# Designing a minibinder against an MchS3 family protein

A leucine on a strand of the target, an MchS3 family protein from Erwiniaceae, offers a greasy side chain amid charged neighbors: an aspartate shortly before it, an arginine and a lysine just after. Facing it is a helical minibinder of 91 residues. All structures and binding effects described here are computed, and none has been measured.

Target sequence: MIRVALLLLVTSSSAHAMSLEEDLEKVTYFSWGNDGFIAQQSEGKRLYEKILSSEKSENLFLKIINSASATNESKLYAACGLSIINKNRIDEFVMARGFVTVLQGDILRKENFAGRIAKIKEKGCEG

Starting binder: NSPAERLEELADRVLEGVNRVRRRHPPGANEAIRRTMLRVLRALSNVDEDSTPEELRRAIREALDEAHDPEAAEEYERAFAEAGVDLPPAQ

Structure prediction before any mutation:
């Protein structure tokens, strides 16, 4: 009796944990492997890989693409995932406007958002 | 230079300032520097083609103020000045 109630309380407390897609939506720069930085500089890539391995990966990446509060950088990660899972879904981007901050090597650079999406659609994110 | 070109030049100089701070503070060495950087980068992420240079300057100032860490803010202000970015006064 008491142990069952404690388990329910613990699971209820776990409902306050941040979802992977909500955390990814907040990233402010796009970083893709082969950087000279330590692992914590790759937080966006780490979150991306966890979502990609999820059974609901396609739906989660589409949620990010359609989120008004998601950063442009997070939508690059979502496009990377869709380029592997179902490339035609990248076309569901509504007109990409503005810029993205990209980590290349150890330097942050500004890139055109629509241009980077087009590259991802054509060549994916591996290069 | 057009207003859009002036905005793009300013955004590039803000990012240069951020990169100057990054060279001076290794990743993971200073949480306040990293947290403040993320606020500045969010301000940059919110810029669109209709933004003015003054709106960006104000957004960067607000990002520094809202981090609530005067030492980190001073580090970024120094780097922005070096990169040719003038900010409005702190509130």

The leucine is target L108. In the starting model, the binder's first helix lies along the target stretch from D106 to K110, while its second helix meets L108, T28, Y29, T71 and E73. Each mutant is compared with the parent sequence, meaning the best design so far. All changes are in the binder.

1. What does N19W do in the first helix? Predicted affinity decreases sharply. Binder N19 rests against target L108 and hydrogen-bonds to its backbone, whereas the mutant cannot be placed on the target with confidence. Tryptophan is probably a poor substitute for a small amide that fits close to the main chain.

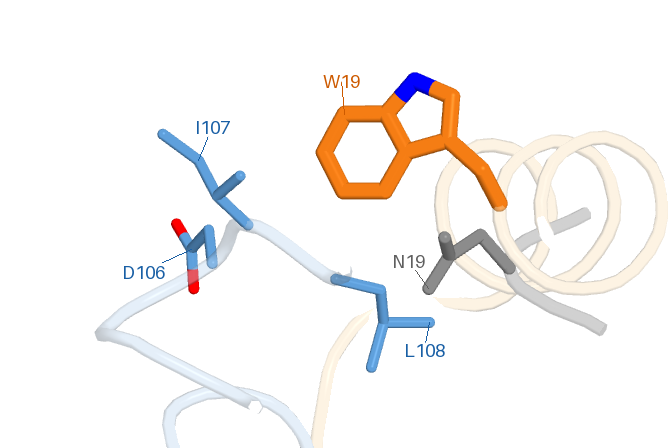
N19W beside target D106, I107 and L108, with the old side chain in gray, the new one in orange and target residues in blue. Throughout, dashed lines are the polar contacts of just the one model drawn; the discussion ignores those that don't recur across predictions.

2. How do L15Q in the first helix and R42L in the second fare together? They come out far behind in the prediction. Binder L15 lies across target L108, R109 and K110, and binder R42 leans on target T28 and T71. The pair makes a greasy contact polar and a charged one greasy, but the mutant has no reliable docked model, and either change could be responsible.

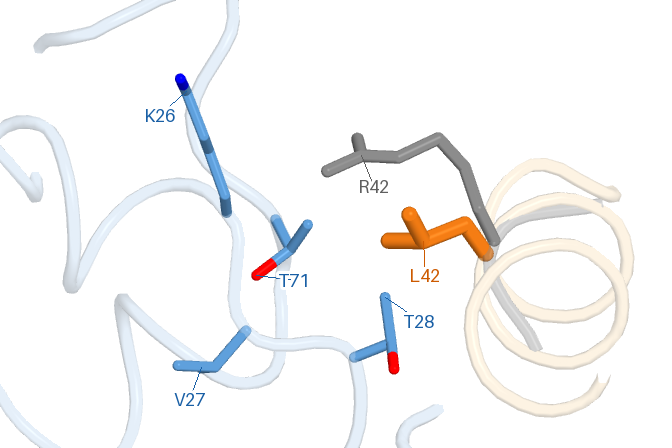
R42L, laid onto the parent's pose, near target K26, T28 and T71.

3. What about V18F, also in the first helix? It is predicted to be very harmful. Binder V18 only grazes target L108, and phenylalanine makes fuller contact. However, binder L15 loses L108, and binder L41 loses both L108 and target Y29. The ring seems to gain its place by displacing the leucines already there.

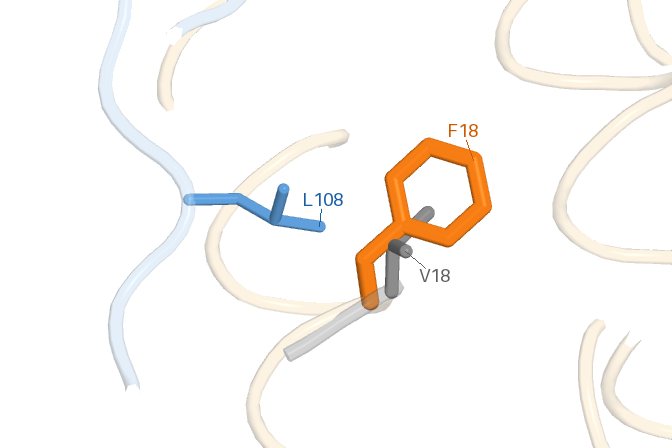
V18F next to target L108.

4. What follows from pairing N19E with M37H in the second helix? Predicted affinity drops steeply, and the binder's position becomes uncertain. Glutamate lacks the amide hydrogen with which N19 can donate a bond to the backbone of target L108. Histidine adds polarity where binder M37 brushes that same leucine. Both are plausible costs, and this mutant does not separate them.

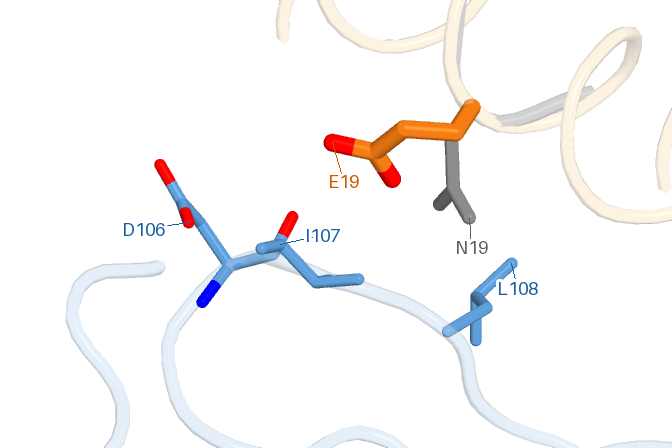
N19E, laid onto the parent's pose, with target D106, I107 and L108.

5. How does the second helix respond to L38K with L41W? The pair is predicted to be strongly harmful. Binder L38 is only lightly in touch with target T28 and Y29, while L41 sits against target Y29 and L108. No dependable pose emerges for the mutant. Tryptophan may be too large for that space, though the new lysine could also contribute.

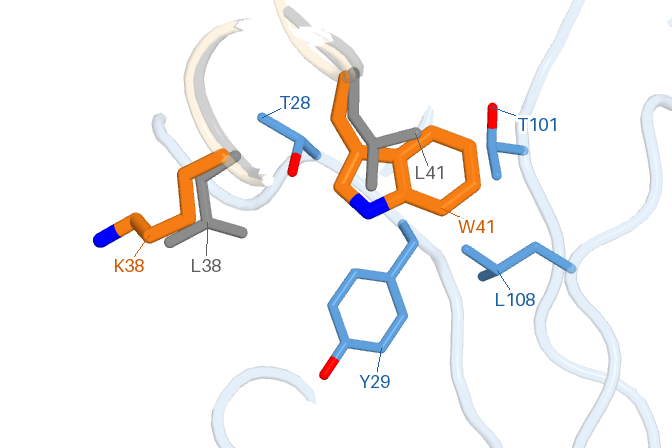
L41W and L38K, laid onto the parent's pose, among target T28, Y29, T101 and L108.

6. What happens when D12Y accompanies L15Q in the first helix? This mutant falls far behind in the prediction. Tyrosine removes the charge that lets binder D12 form a salt bridge with target K110, and glutamine puts a polar group where L15 covers target L108 to K110. The model cannot settle on a placement. Both mutants containing L15Q fare badly, which casts suspicion on it without isolating it.

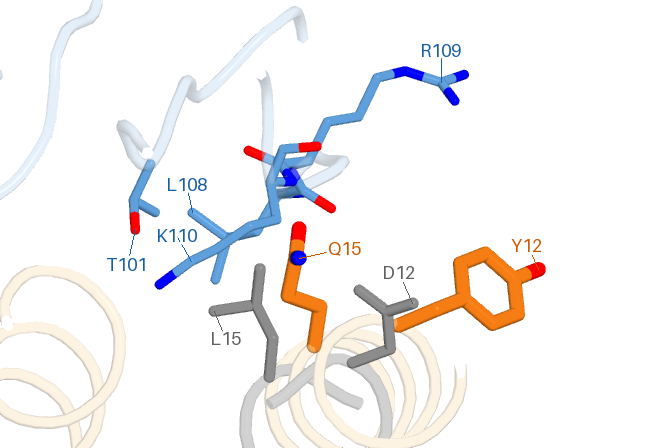
L15Q and D12Y with target T101, L108, R109 and K110.

7. Where does E8F in the first helix, combined with L38V, leave the design? The pair is predicted to be harmless, with no clear gain, so the parent sequence stays. Binder E8 touches target F99 and forms a salt bridge with K110; phenylalanine touches both but cannot pair charges. V38 just skims target T28. Elsewhere, the bridge from binder D12 to K110 and the contact of L41 with Y29 vanish, while binder D48 gains a bridge to target R97 and E49 bonds to the backbone of target G98. The gains and losses may cancel.

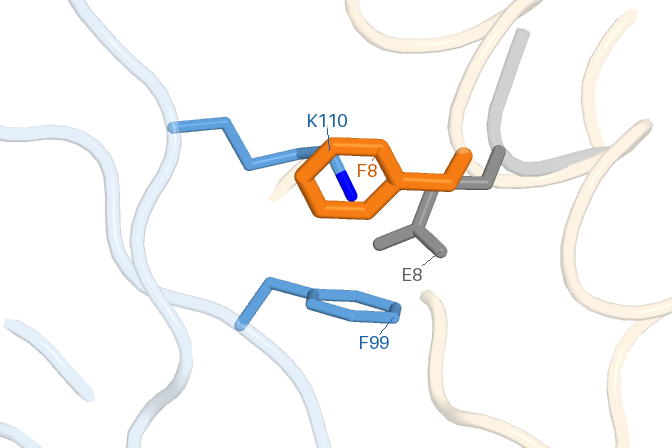
E8F beside target F99 and K110.

8. What is the effect of N19M with G28F, in the loop after the first helix? Predicted affinity decreases greatly, and no trustworthy complex results. Methionine cannot reproduce the hydrogen bond from N19 to the backbone of target L108. Binder G28 has no lasting target contact, but replacing glycine could strain the loop. With either explanation possible, it is still suggestive that every mutant lacking N19 does poorly.

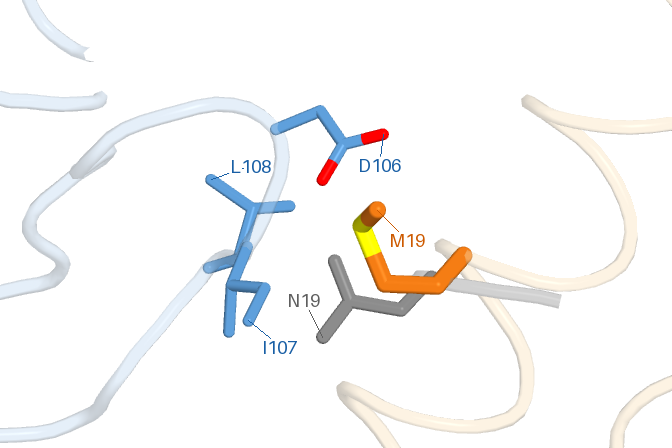
N19M near target D106, I107 and L108.

9. What does L41A do on its own? It is predicted to be very harmful. Leucine reaches from the second helix to target Y29 and L108, and with alanine the docking is no longer convincing. Since nothing else changes, this points directly at position 41, where a methyl group is probably too short to fill the hydrophobic space.

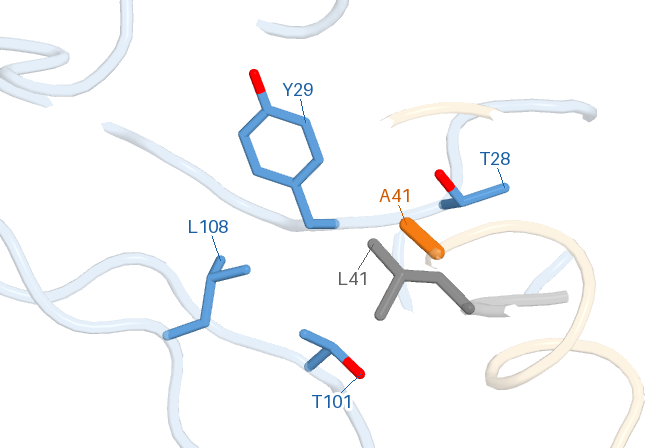
L41A amid target T28, Y29, T101 and L108.

10. How does R22Y, late in the first helix, compare? It trails the parent sequence by a wide margin in the prediction. Binder R22 hydrogen-bonds to the backbone of target D106 and lies against L108. Tyrosine instead rests on target F37 and D106, and binder E49 picks up a bond to the G98 backbone. Trading a hydrogen bond for an aromatic contact may cost something in this parent, though the contacts alone do not establish why the drop is so large.

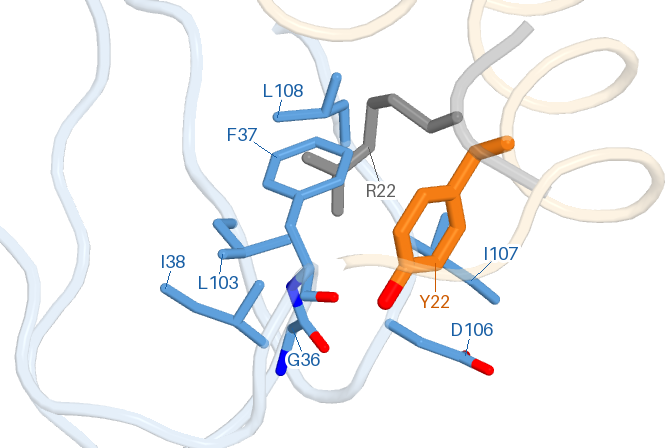
R22Y with target F37, L103, D106 and L108.

11. What comes of L38E together with E66Q in the third helix? Predicted affinity increases, and this mutant becomes the parent sequence. Binder E38 only brushes target T28, losing leucine's faint touch on Y29, and position 66 has no steady target contact before or after. Binder E49 gains the bond to the G98 backbone, but that also appears in mutants 7 and 10, which do not improve. The contacts leave the gain unexplained, and neither change can be credited alone.

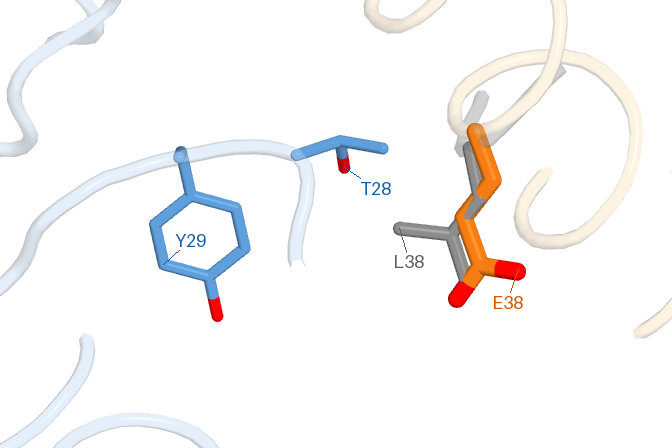
L38E near target T28 and Y29.

12. How does this parent take L15R with E49I, in the loop after the second helix? Predicted affinity falls a long way. Arginine hydrogen-bonds to target T101 and stays against R109 and K110, but gives up leucine's contact with L108 and brings positive charge to an already positive stretch. Isoleucine loses the salt bridge from E49 to target R97 and the bond to G98. Binder A11 also loses K110, R22 its bond to D106, and V47 its contact with F99. New contacts from binder E8, V18 and R42 apparently do not compensate.

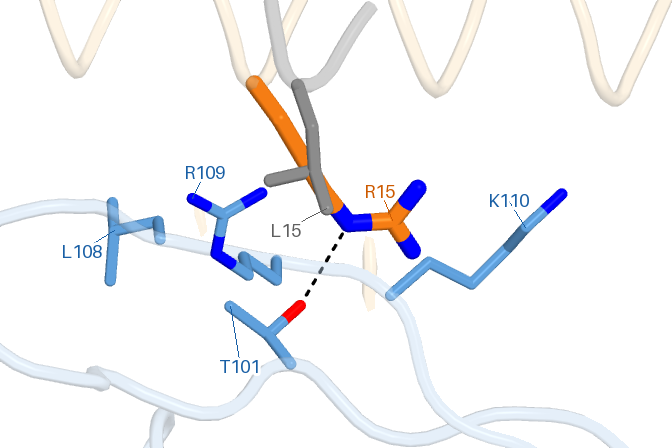
L15R alongside target T101, L108, R109 and K110.

13. What does shortening a side chain with E8D do? It is predicted to be helpful, and it joins L38E and E66Q in the parent sequence. In the preceding parent, binder E8 touches target F99 without bridging to K110. Aspartate leaves F99 and forms that salt bridge, perhaps because its shorter chain holds the charge in a better spot. Binder S45 also gains a bond to the backbone of target N72, while N19 loses a contact with I107.

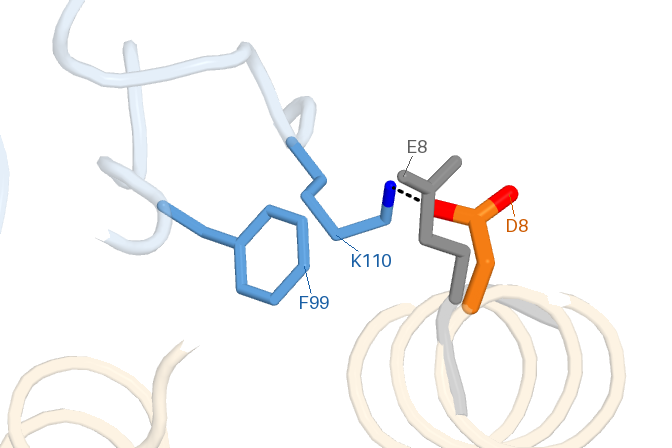
E8D with target F99 and K110.

14. How does the loop respond to E49P? Predicted affinity is essentially unchanged, and the change is not kept. Binder E49 now hydrogen-bonds to target N112 and the G98 backbone. Proline gives up those bonds and nestles against R97 and G98, while binder D48 loses some close contact with R97. The glutamate's bonds appear replaceable, possibly because proline's compact ring suits this loop.

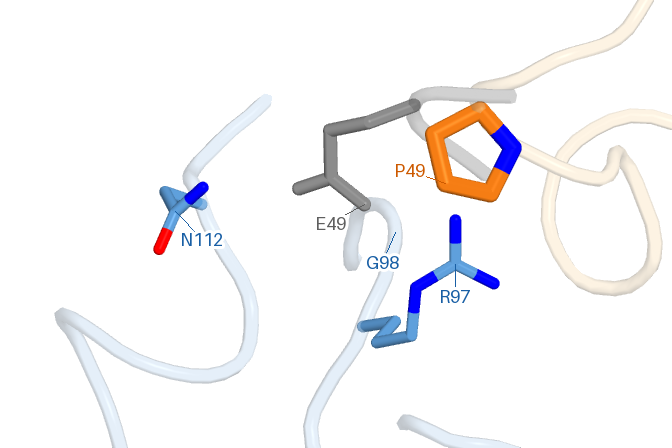
E49P beside target R97, G98 and N112.

15. What does R22Y do in the present parent sequence? This time it is predicted to be harmless, though it brings no advantage and is not adopted. The bond to the D106 backbone and the L108 contact go again, and binder L41 also loses L108. Tyrosine meets target L103 as well as F37 and D106, which may offset the losses. Set beside mutant 10, this shows that a change's predicted effect can depend on the rest of the binder.

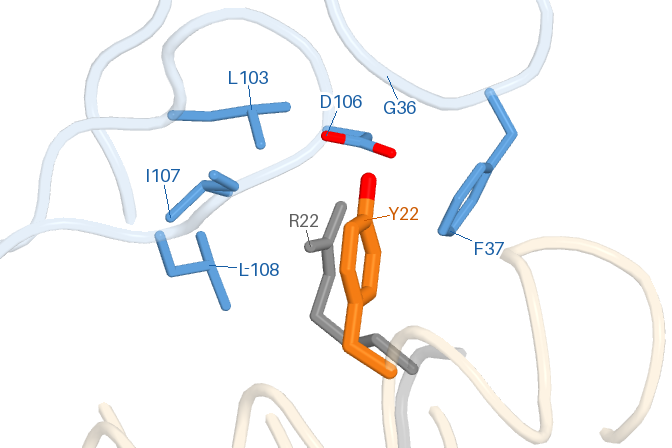
R22Y among target F37, L103, D106 and L108.

16. What about L15F combined with E49I? The pair comes out far behind in the prediction. Phenylalanine touches the same target residues as leucine: T101, L108, R109 and K110. Isoleucine rests against target R97 but loses the bonds to G98 and N112. Proline forgoes those bonds without penalty, so their loss is not a sufficient explanation. The ring may fit poorly at 15, or the branched side chain may disturb the loop at 49.

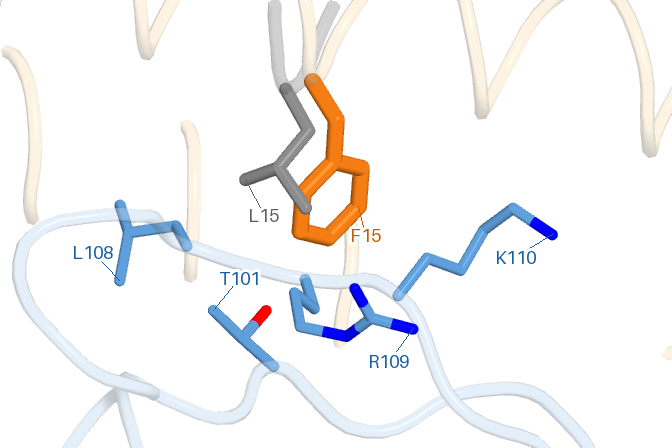
L15F against target T101, L108, R109 and K110.

17. What is the result of L41S in the second helix? Predicted affinity decreases markedly. In this parent, binder L41 spans target T28 and L108, while serine reaches only T28. Binder S45 also loses its bond to the N72 backbone. As with alanine, a small side chain seems unable to support this helix against the target.

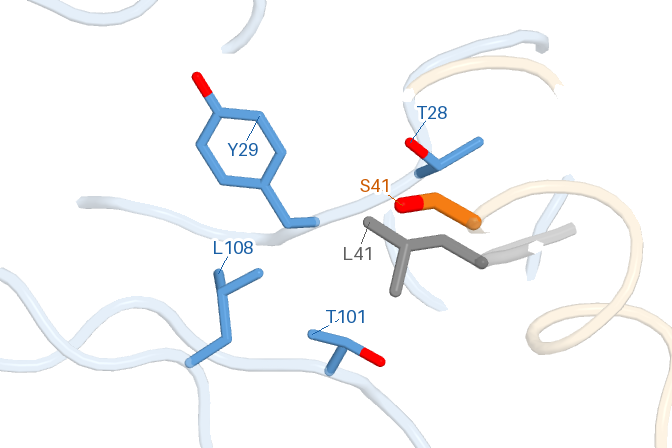
L41S with target T28, Y29, T101 and L108.

The best design overall is mutant 13, carrying E8D, L38E and E66Q. It comes out far ahead of the starting binder in the prediction, and its interface is modelled with confidence.

Final binder: NSPAERLDELADRVLEGVNRVRRRHPPGANEAIRRTMERVLRALSNVDEDSTPEELRRAIREALDQAHDPEAAEEYERAFAEAGVDLPPAQ

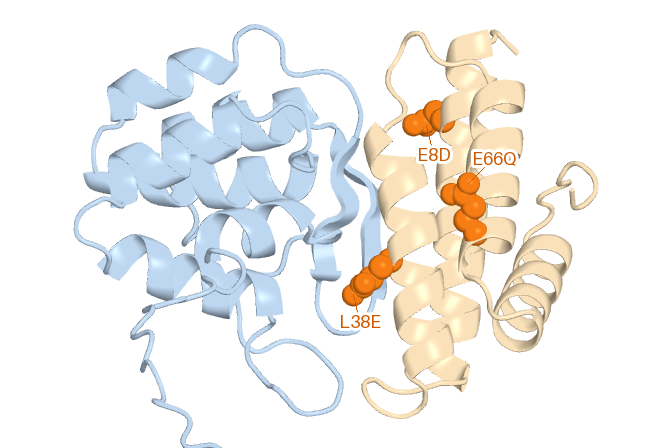
The final complex, with the target in pale blue, the binder in pale orange and side chains that differ from the start as orange spheres.

The predictions favor a binder that surrounds target L108 with closely fitted side chains. The clearest case is leucine at binder position 41, where alanine and serine are each very costly. Asparagine at 19 supplies a hydrogen bond to the L108 backbone, and no replacement tried matches it. Leucine at 15 also looks worth keeping, although it is only ever changed alongside another residue. Position 18 does better with valine than with an aromatic ring. Arginine at 22 bonds to the D106 backbone, and tyrosine there is at best an even trade.

Around this core, the predictions favor acidic side chains facing the target's positive charges: binder D8 and D12 at K110, and D48 and D50 at R97. In the final model, binder S45 adds hydrogen bonds to target N72 and E73, V47 covers F99, and P26 and P27 rest on F37. Position 49 accepts glutamate or proline, while isoleucine appears only in poorly performing pairs. E38 and Q66 are favored together, for reasons the contacts do not reveal. The main things to avoid are shrinking the leucine at 41, giving up the amide at 19, and crowding L108 with large rings.